# An antibody Fv against a YlxR domain-containing protein

The target was a YlxR domain-containing protein from Actinomycetota, possibly a single domain of it. Its site was a mostly helix-and-loop surface, rich in arginine.

Target sequence: MNPVRTCIGCRSRSQKNVLLRIVSVDSQVVVDVNAVLPGRGAWIHPTRACFDSAVKRRAFGRAFRVSSSLDTQPLENRLNG

Starting Fv: VH: QVQLVQSGAEVKKPGSSVKVSCKASGYTTSEVYFHWVRQAPGQGLEWMGEIFLQDGQPDYNQRFKGRVTITADESTSTAYMELSSLRSEDTAVYYCARVVYSDDVYEAIWGQGTLVTVSS VL: DIVMTQTPLSLSVTPGQPASISCRSSQSLKHSSRFTFLHWYLQKPGQSPQLLIYEVSNRASGVPDRFSGSGSGTDFTLKISRVEAEDVGVYYCMQSYQSPLTFGQGTKLEIK

Predicted complex (target, then binder):
Amino acid sequence: MNPVRTCIGCRSRSQKNVLLRIVSVDSQVVVDVNAVLPGRGAWIHPTRACFDSAVKRRAFGRAFRVSSSLDTQPLENRLNG
Amino acid sequence: QVQLVQSGAEVKKPGSSVKVSCKASGYTTSEVYFHWVRQAPGQGLEWMGEIFLQDGQPDYNQRFKGRVTITADESTSTAYMELSSLRSEDTAVYYCARVVYSDDVYEAIWGQGTLVTVSS
Amino acid sequence: DIVMTQTPLSLSVTPGQPASISCRSSQSLKHSSRFTFLHWYLQKPGQSPQLLIYEVSNRASGVPDRFSGSGSGTDFTLKISRVEAEDVGVYYCMQSYQSPLTFGQGTKLEIK
């Protein structure tokens, strides 16, 4: 049974294999492809809808506990479609 | 359809504290922000802080130097703002506002405001 | 803190004429992902503020199409194509790009 995680975009629980793990590195939101990078992580569907929702609700900063804006371009480059 | 109802007006002495409540009706979701904004007589709007209802994590305007405490009760959809060490310049109307994104629509709904008067 | 500067601070307009309000931020409000976190509120006399425009140019529900917003980066404009009596009040721009969230000083619109 695959572990489930909550998407920070849509807040739905999904199996881990359909989500991306993301972490904050040098004020950037980067995708942790192998889920091995240390630090506070979050999970998101690689969709435009979930990405846009997370940006508008400031979900990335909340998930990583930072008050400054983060560069989300590395994650945005990894979206499906 | 969504309404925010704030607690009633208060008269306070300098050095005391005040706690204002803000209750939202008609919700089934906790994925919302409650903001606190105040307005002194004849003045503009000043953001005091916010709380995300689901996780109870506040964020404060450091201008208040730890005098403000924002809390929430997810089960009742109620946010609270407490301002301590009151001064006469804290006399203002205190508003709460609920902010949410729903289907890519940004919504912001404000309570009626709570007048807090600080006088000796 | 991001400073939001509005001009003019007071505006007197003949009914049916256009009005324009400027808002300038001390730094860019544009997120690298295509979003700009600049909003406009209207506070009518004796009322709580109400959302007018979100994300530069999107009208909130129920806002007439005579209201429009534009701008980019640090310079933003709210326009009313034909001012009506119900438009009186104080207009605020506000940024939600970073904490603390900050408002402009307000622009009071009156009918002359």

All structures and outcomes here were computed, and none was confirmed by experiment. Binder residues carry H: or L: for the heavy or light chain, target residues have no prefix, and numbering is sequential along each chain. Each round began from the best design so far, the reference.

## The heavy chain around R11 and R57

Round 1 combined H:F52R and H:Y101Q, with no net effect on predicted binding. H:F52 had rested against R62, whereas the arginine lay beside the like-charged R11. H:Q101 kept the tyrosine's contact with K56 but traded packing on R57 for a backbone hydrogen bond. Neither mutation was kept.

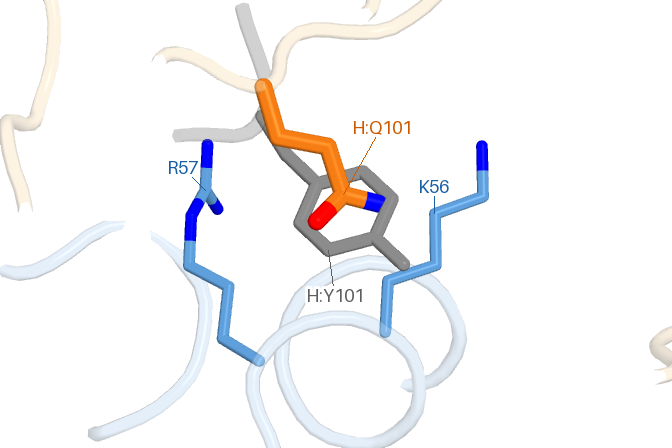
H:Y101Q beside K56 and R57, with the old side chain gray, the new one orange and target residues blue. Here and below, any dashes link polar atoms that lie close in one sampled model; the discussion ignores those that don't recur across predictions.

In round 2, the model suggested that H:E31D left affinity about where it was. The shorter acid exchanged a salt bridge with R11 for one with R57, plausibly an even trade. The glutamate stayed.

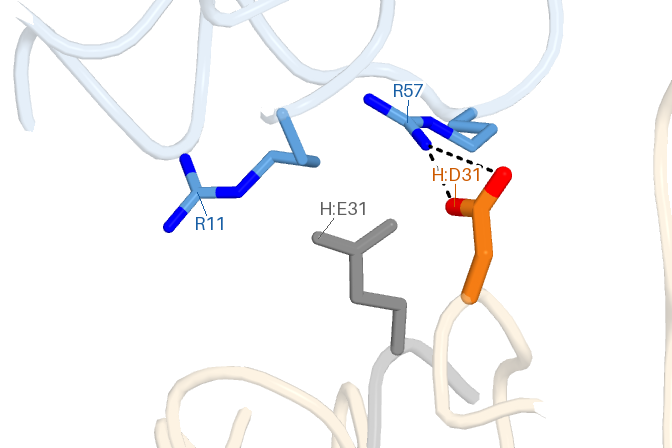
H:E31D with R11 and R57.

## The light chain from V55 to E76

Round 3 introduced L:H31Q, which made the Fv a better predicted binder. The CDR-L1 histidine had packed against V55 and T72; glutamine hydrogen-bonded to T72 and the backbone of L70. Its flexible amide probably suited these polar groups better. Nearby, L:S32 gained contact with F51 and L:S33 bonded to E76. This became the reference.

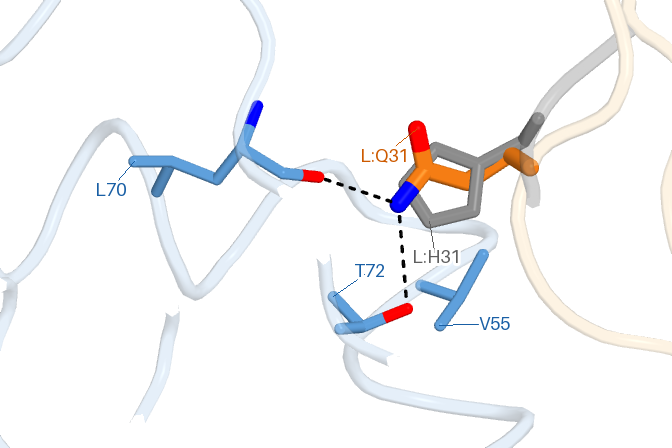
L:H31Q with V55, L70 and T72.

With L:S33T installed in round 4, the binder was predicted to be inferior. Serine had bonded to E76 through both backbone and side chain, while threonine held no lasting contact. Its extra methyl may have disturbed that geometry, and serine was retained.

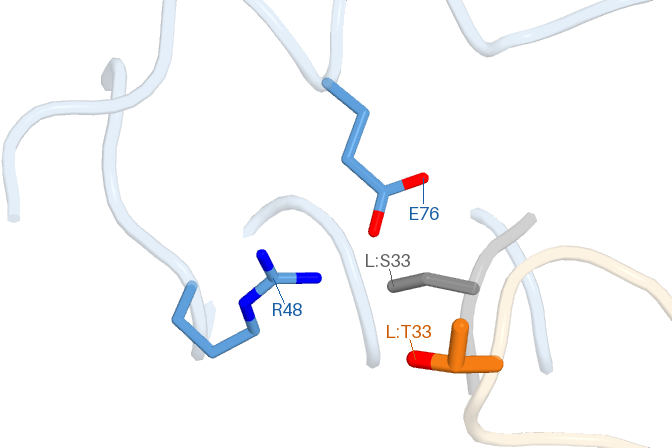
L:S33T with R48 and E76.

For round 5's L:Y97K, binding was expected to be stronger than the reference's. The CDR-L3 tyrosine had lain against S69, which lysine only grazed, so the contacts did not explain the gain. The lysine was carried forward.

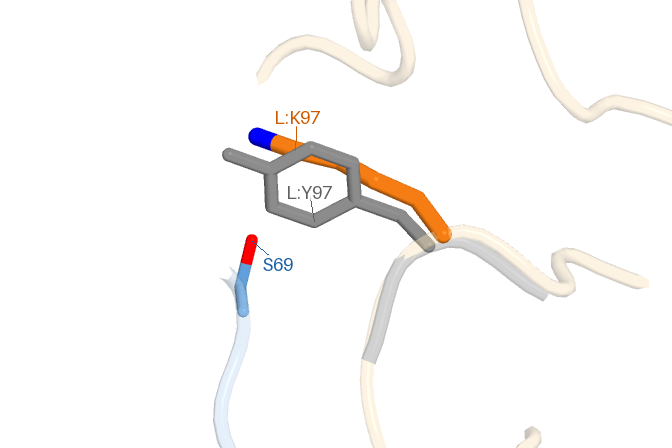
L:Y97K beside S69.

The L:F37Y variant of round 6 was modelled as an about equally effective binder. The ring still met V55, and its new hydroxyl bonded to that residue's backbone, perhaps only repaying the cost of shedding water. Phenylalanine stayed.

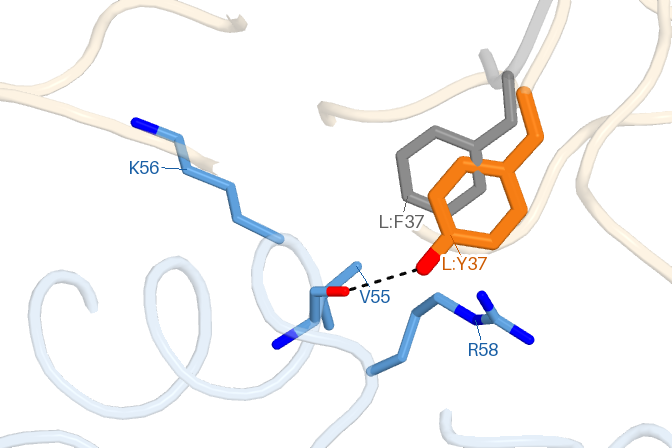
L:F37Y with V55, K56 and R58.

## CDR-L1 at D52 and CDR-H1 at R62

Round 7 made the mutation L:R34W, and a large impairment of predicted binding followed. Arginine had formed a salt bridge with D52 while lying against R48, despite their like charges. Tryptophan preserved the packing but lost the bridge, suggesting that the charge pair mattered more. It was not kept.

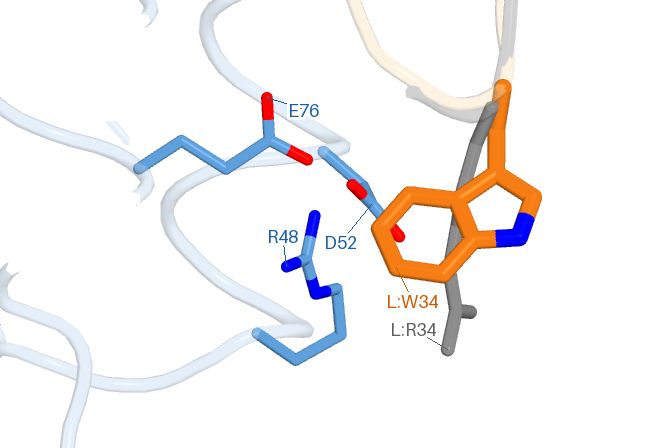
L:R34W with R48, D52 and E76.

In round 8, H:Y33H left computed affinity roughly unchanged. Tyrosine had packed against R58 and bonded to R62; the smaller histidine merely brushed R57 and R62. Contacts shifted elsewhere, and a new salt bridge from H:D59 to R58 may have helped offset the losses. The reference stood.

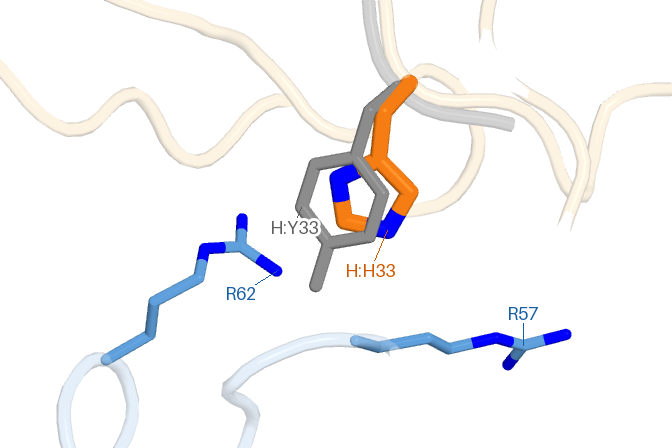
H:Y33H with R57 and R62, the old binder overlaid on the new pose.

Round 9's L:R34Q made the Fv a poorer predicted binder. Glutamine scarcely reached R48 or D52, so a neutral polar group apparently could not replace the charge either. Arginine remained.

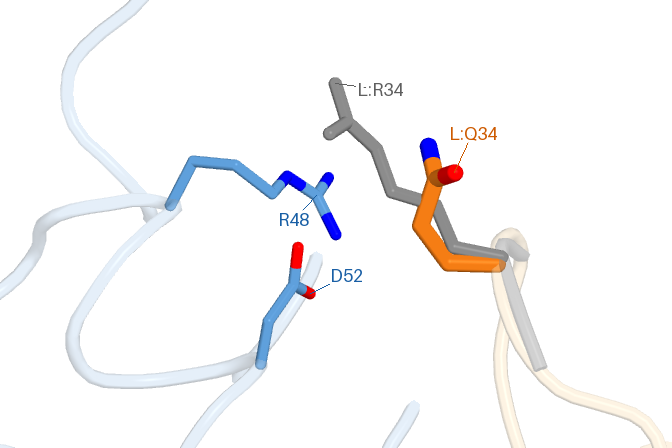
L:R34Q with R48 and D52.

## CDR-H3 at K56

With H:V105S installed in round 10, the binder was predicted to be superior. Valine had made no stable contact, whereas serine bonded to K56 through its own backbone, so the smaller, unbranched residue may have let the loop settle differently. H:Y101 shifted from K56 to R58 and H:E31 gained a salt bridge with R62, although H:D104 lost its bridge to K56. This became the reference.

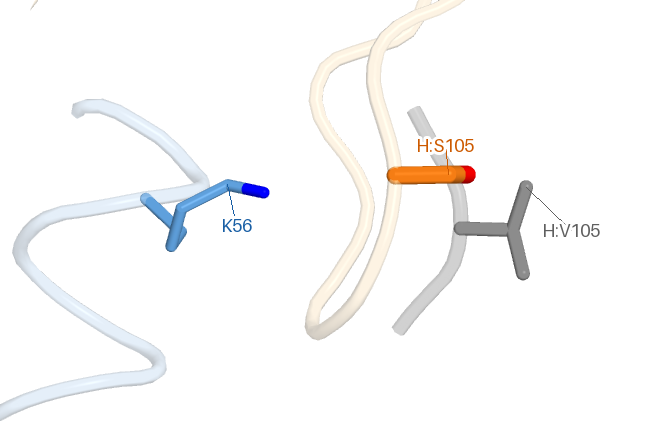
H:V105S beside K56.

## Around R62, S69 and D52

Round 11 paired H:E31D with L:K97Y, and binding was expected to be far weaker than the reference's. Aspartate kept the bridges to R11 and R57 but lost R62, while tyrosine again lay against S69. Round 5 had favored lysine over tyrosine, and the shorter acid, harmless in round 2, now had an R62 bridge to lose. Either could have contributed, and neither was kept.

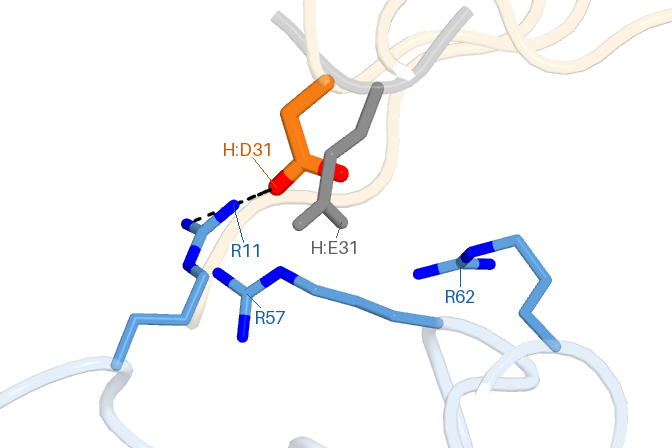
H:E31D with R11, R57 and R62.

The L:R34Y variant of round 12 was a much weaker binder in the model. Like tryptophan, tyrosine leaned on R48 without pairing with D52, and it was dropped. All three replacements had lost that salt bridge, making it the likeliest common cause.

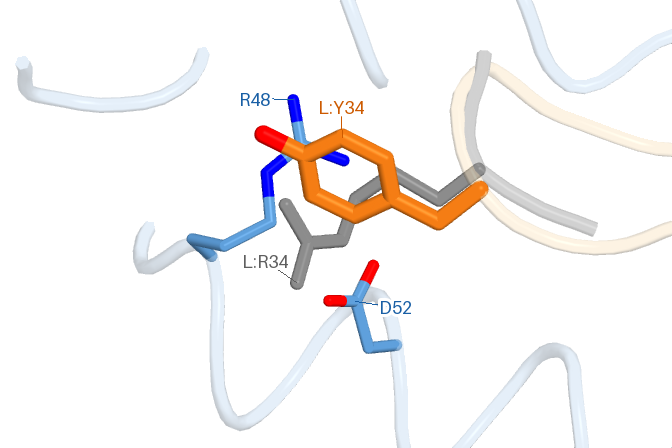
L:R34Y with R48 and D52.

Round 13 tried H:F52R alone, and predicted binding was severely impaired. The arginine again left R62 for R11, while H:E31 lost its salt bridge and H:Y33 its hydrogen bond to R62. Charge repulsion alone seemed insufficient, since round 1 had tolerated it; the accompanying H:Y101Q or the earlier background may have masked the cost there. Phenylalanine stayed.

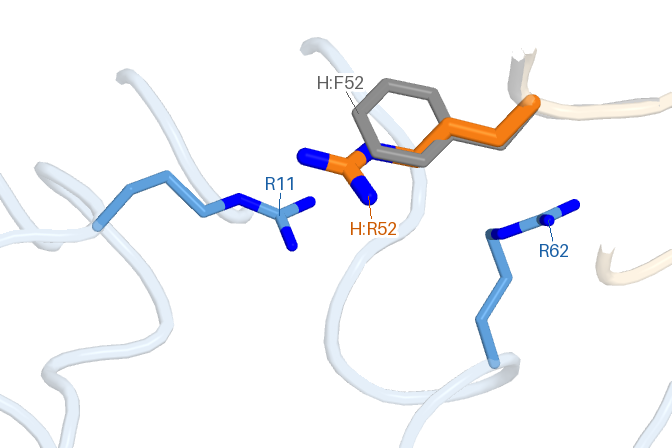
H:F52R with R11 and R62, the old binder overlaid on the new pose.

## The CDR3 loops at K56 and R58

In round 14, the model suggested that H:Y106T and L:L101F together raised affinity. Neither original residue had engaged the target consistently. Now H:T106 hydrogen-bonded to K56 and L:F101 packed against R58, whose flat, charged end is a natural partner for an aromatic ring. Both entered the reference, though their contributions could not be separated.

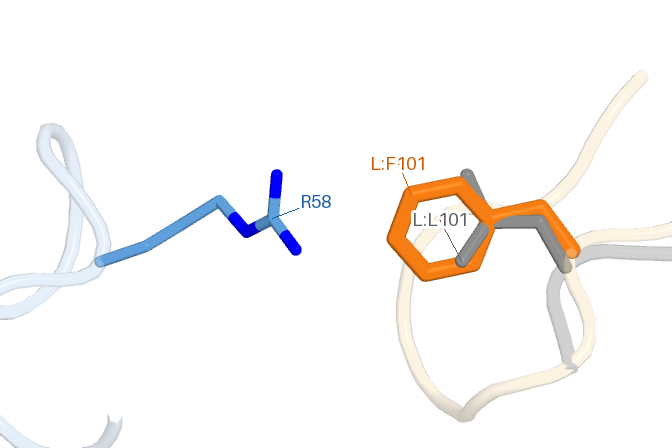
L:L101F beside R58.

## CDR-H2 at R62 and R65, CDR-L1 at F51

Round 15's H:Q57T gave a roughly equivalent predicted binder. Glutamine had rested on R65 and threonine found no regular partner, implying that this contact contributed little. The reference was unchanged.

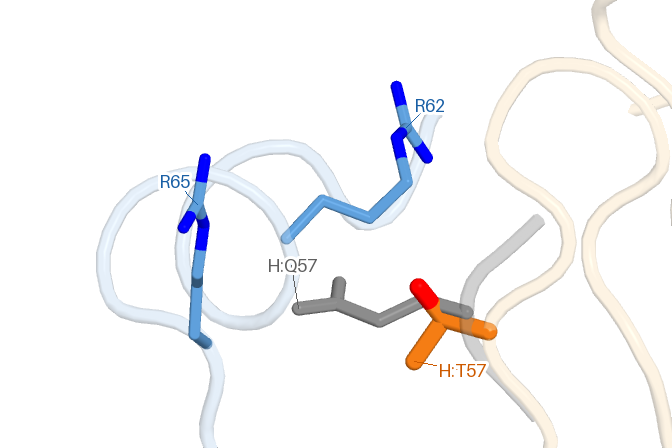
H:Q57T with R62 and R65.

With H:F52L and L:S32G installed in round 16, the binder was predicted to be inferior. Leucine still packed against R62, but glycine gave up serine's contact with F51 and only skimmed T72 and E76. Loss of the aromatic ring, a looser CDR-L1 or both could have been responsible. Neither mutation was kept.

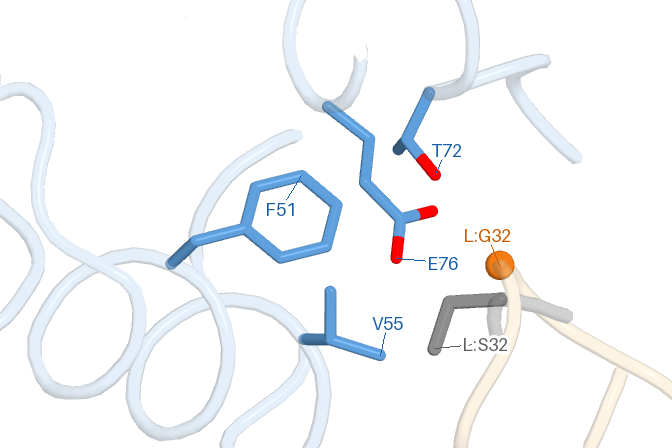
L:S32G with F51, V55, T72 and E76.

## The whole interface

The best design came from round 14. It carried H:V105S, H:Y106T, L:H31Q, L:Y97K and L:L101F, and was predicted to bind far better than the start, with a confidently modelled interface.

Final Fv: VH: QVQLVQSGAEVKKPGSSVKVSCKASGYTTSEVYFHWVRQAPGQGLEWMGEIFLQDGQPDYNQRFKGRVTITADESTSTAYMELSSLRSEDTAVYYCARVVYSDDSTEAIWGQGTLVTVSS VL: DIVMTQTPLSLSVTPGQPASISCRSSQSLKQSSRFTFLHWYLQKPGQSPQLLIYEVSNRASGVPDRFSGSGSGTDFTLKISRVEAEDVGVYYCMQSKQSPFTFGQGTKLEIK

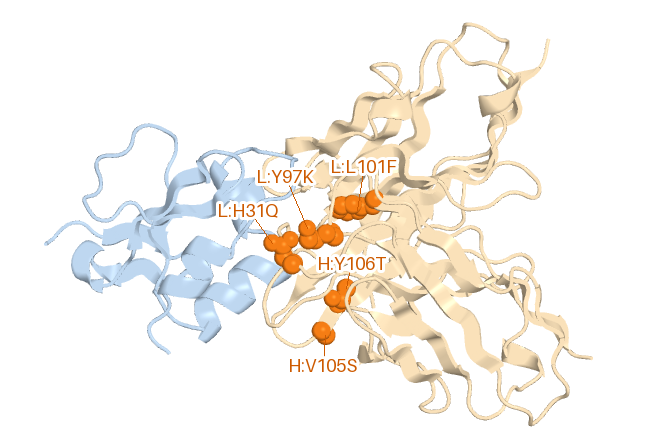
The final complex, with the target pale blue, the binder pale orange and side chains differing from the start as orange spheres.

On the light chain, the predictions favored arginine at L:34 opposite D52, glutamine at L:31 for L70 and T72, and serine at L:33 for E76. Aromatics at L:35 and L:37 covered V55, though L:35 was never varied. Lysine was preferred to tyrosine at L:97, for unclear reasons.

Across the basic patch, they favored acids and aromatic rings: H:E31 paired with R11 and R57, the unvaried H:E50 with R58, and H:F52 lay against R62, with H:Y101 spanning K56 to R58. Serine was preferred at H:105 beside K56, as was threonine at H:106 jointly with phenylalanine at L:101. They argued against neutral residues, especially aromatic ones, at L:34, threonine at L:33 and arginine on its own at H:52.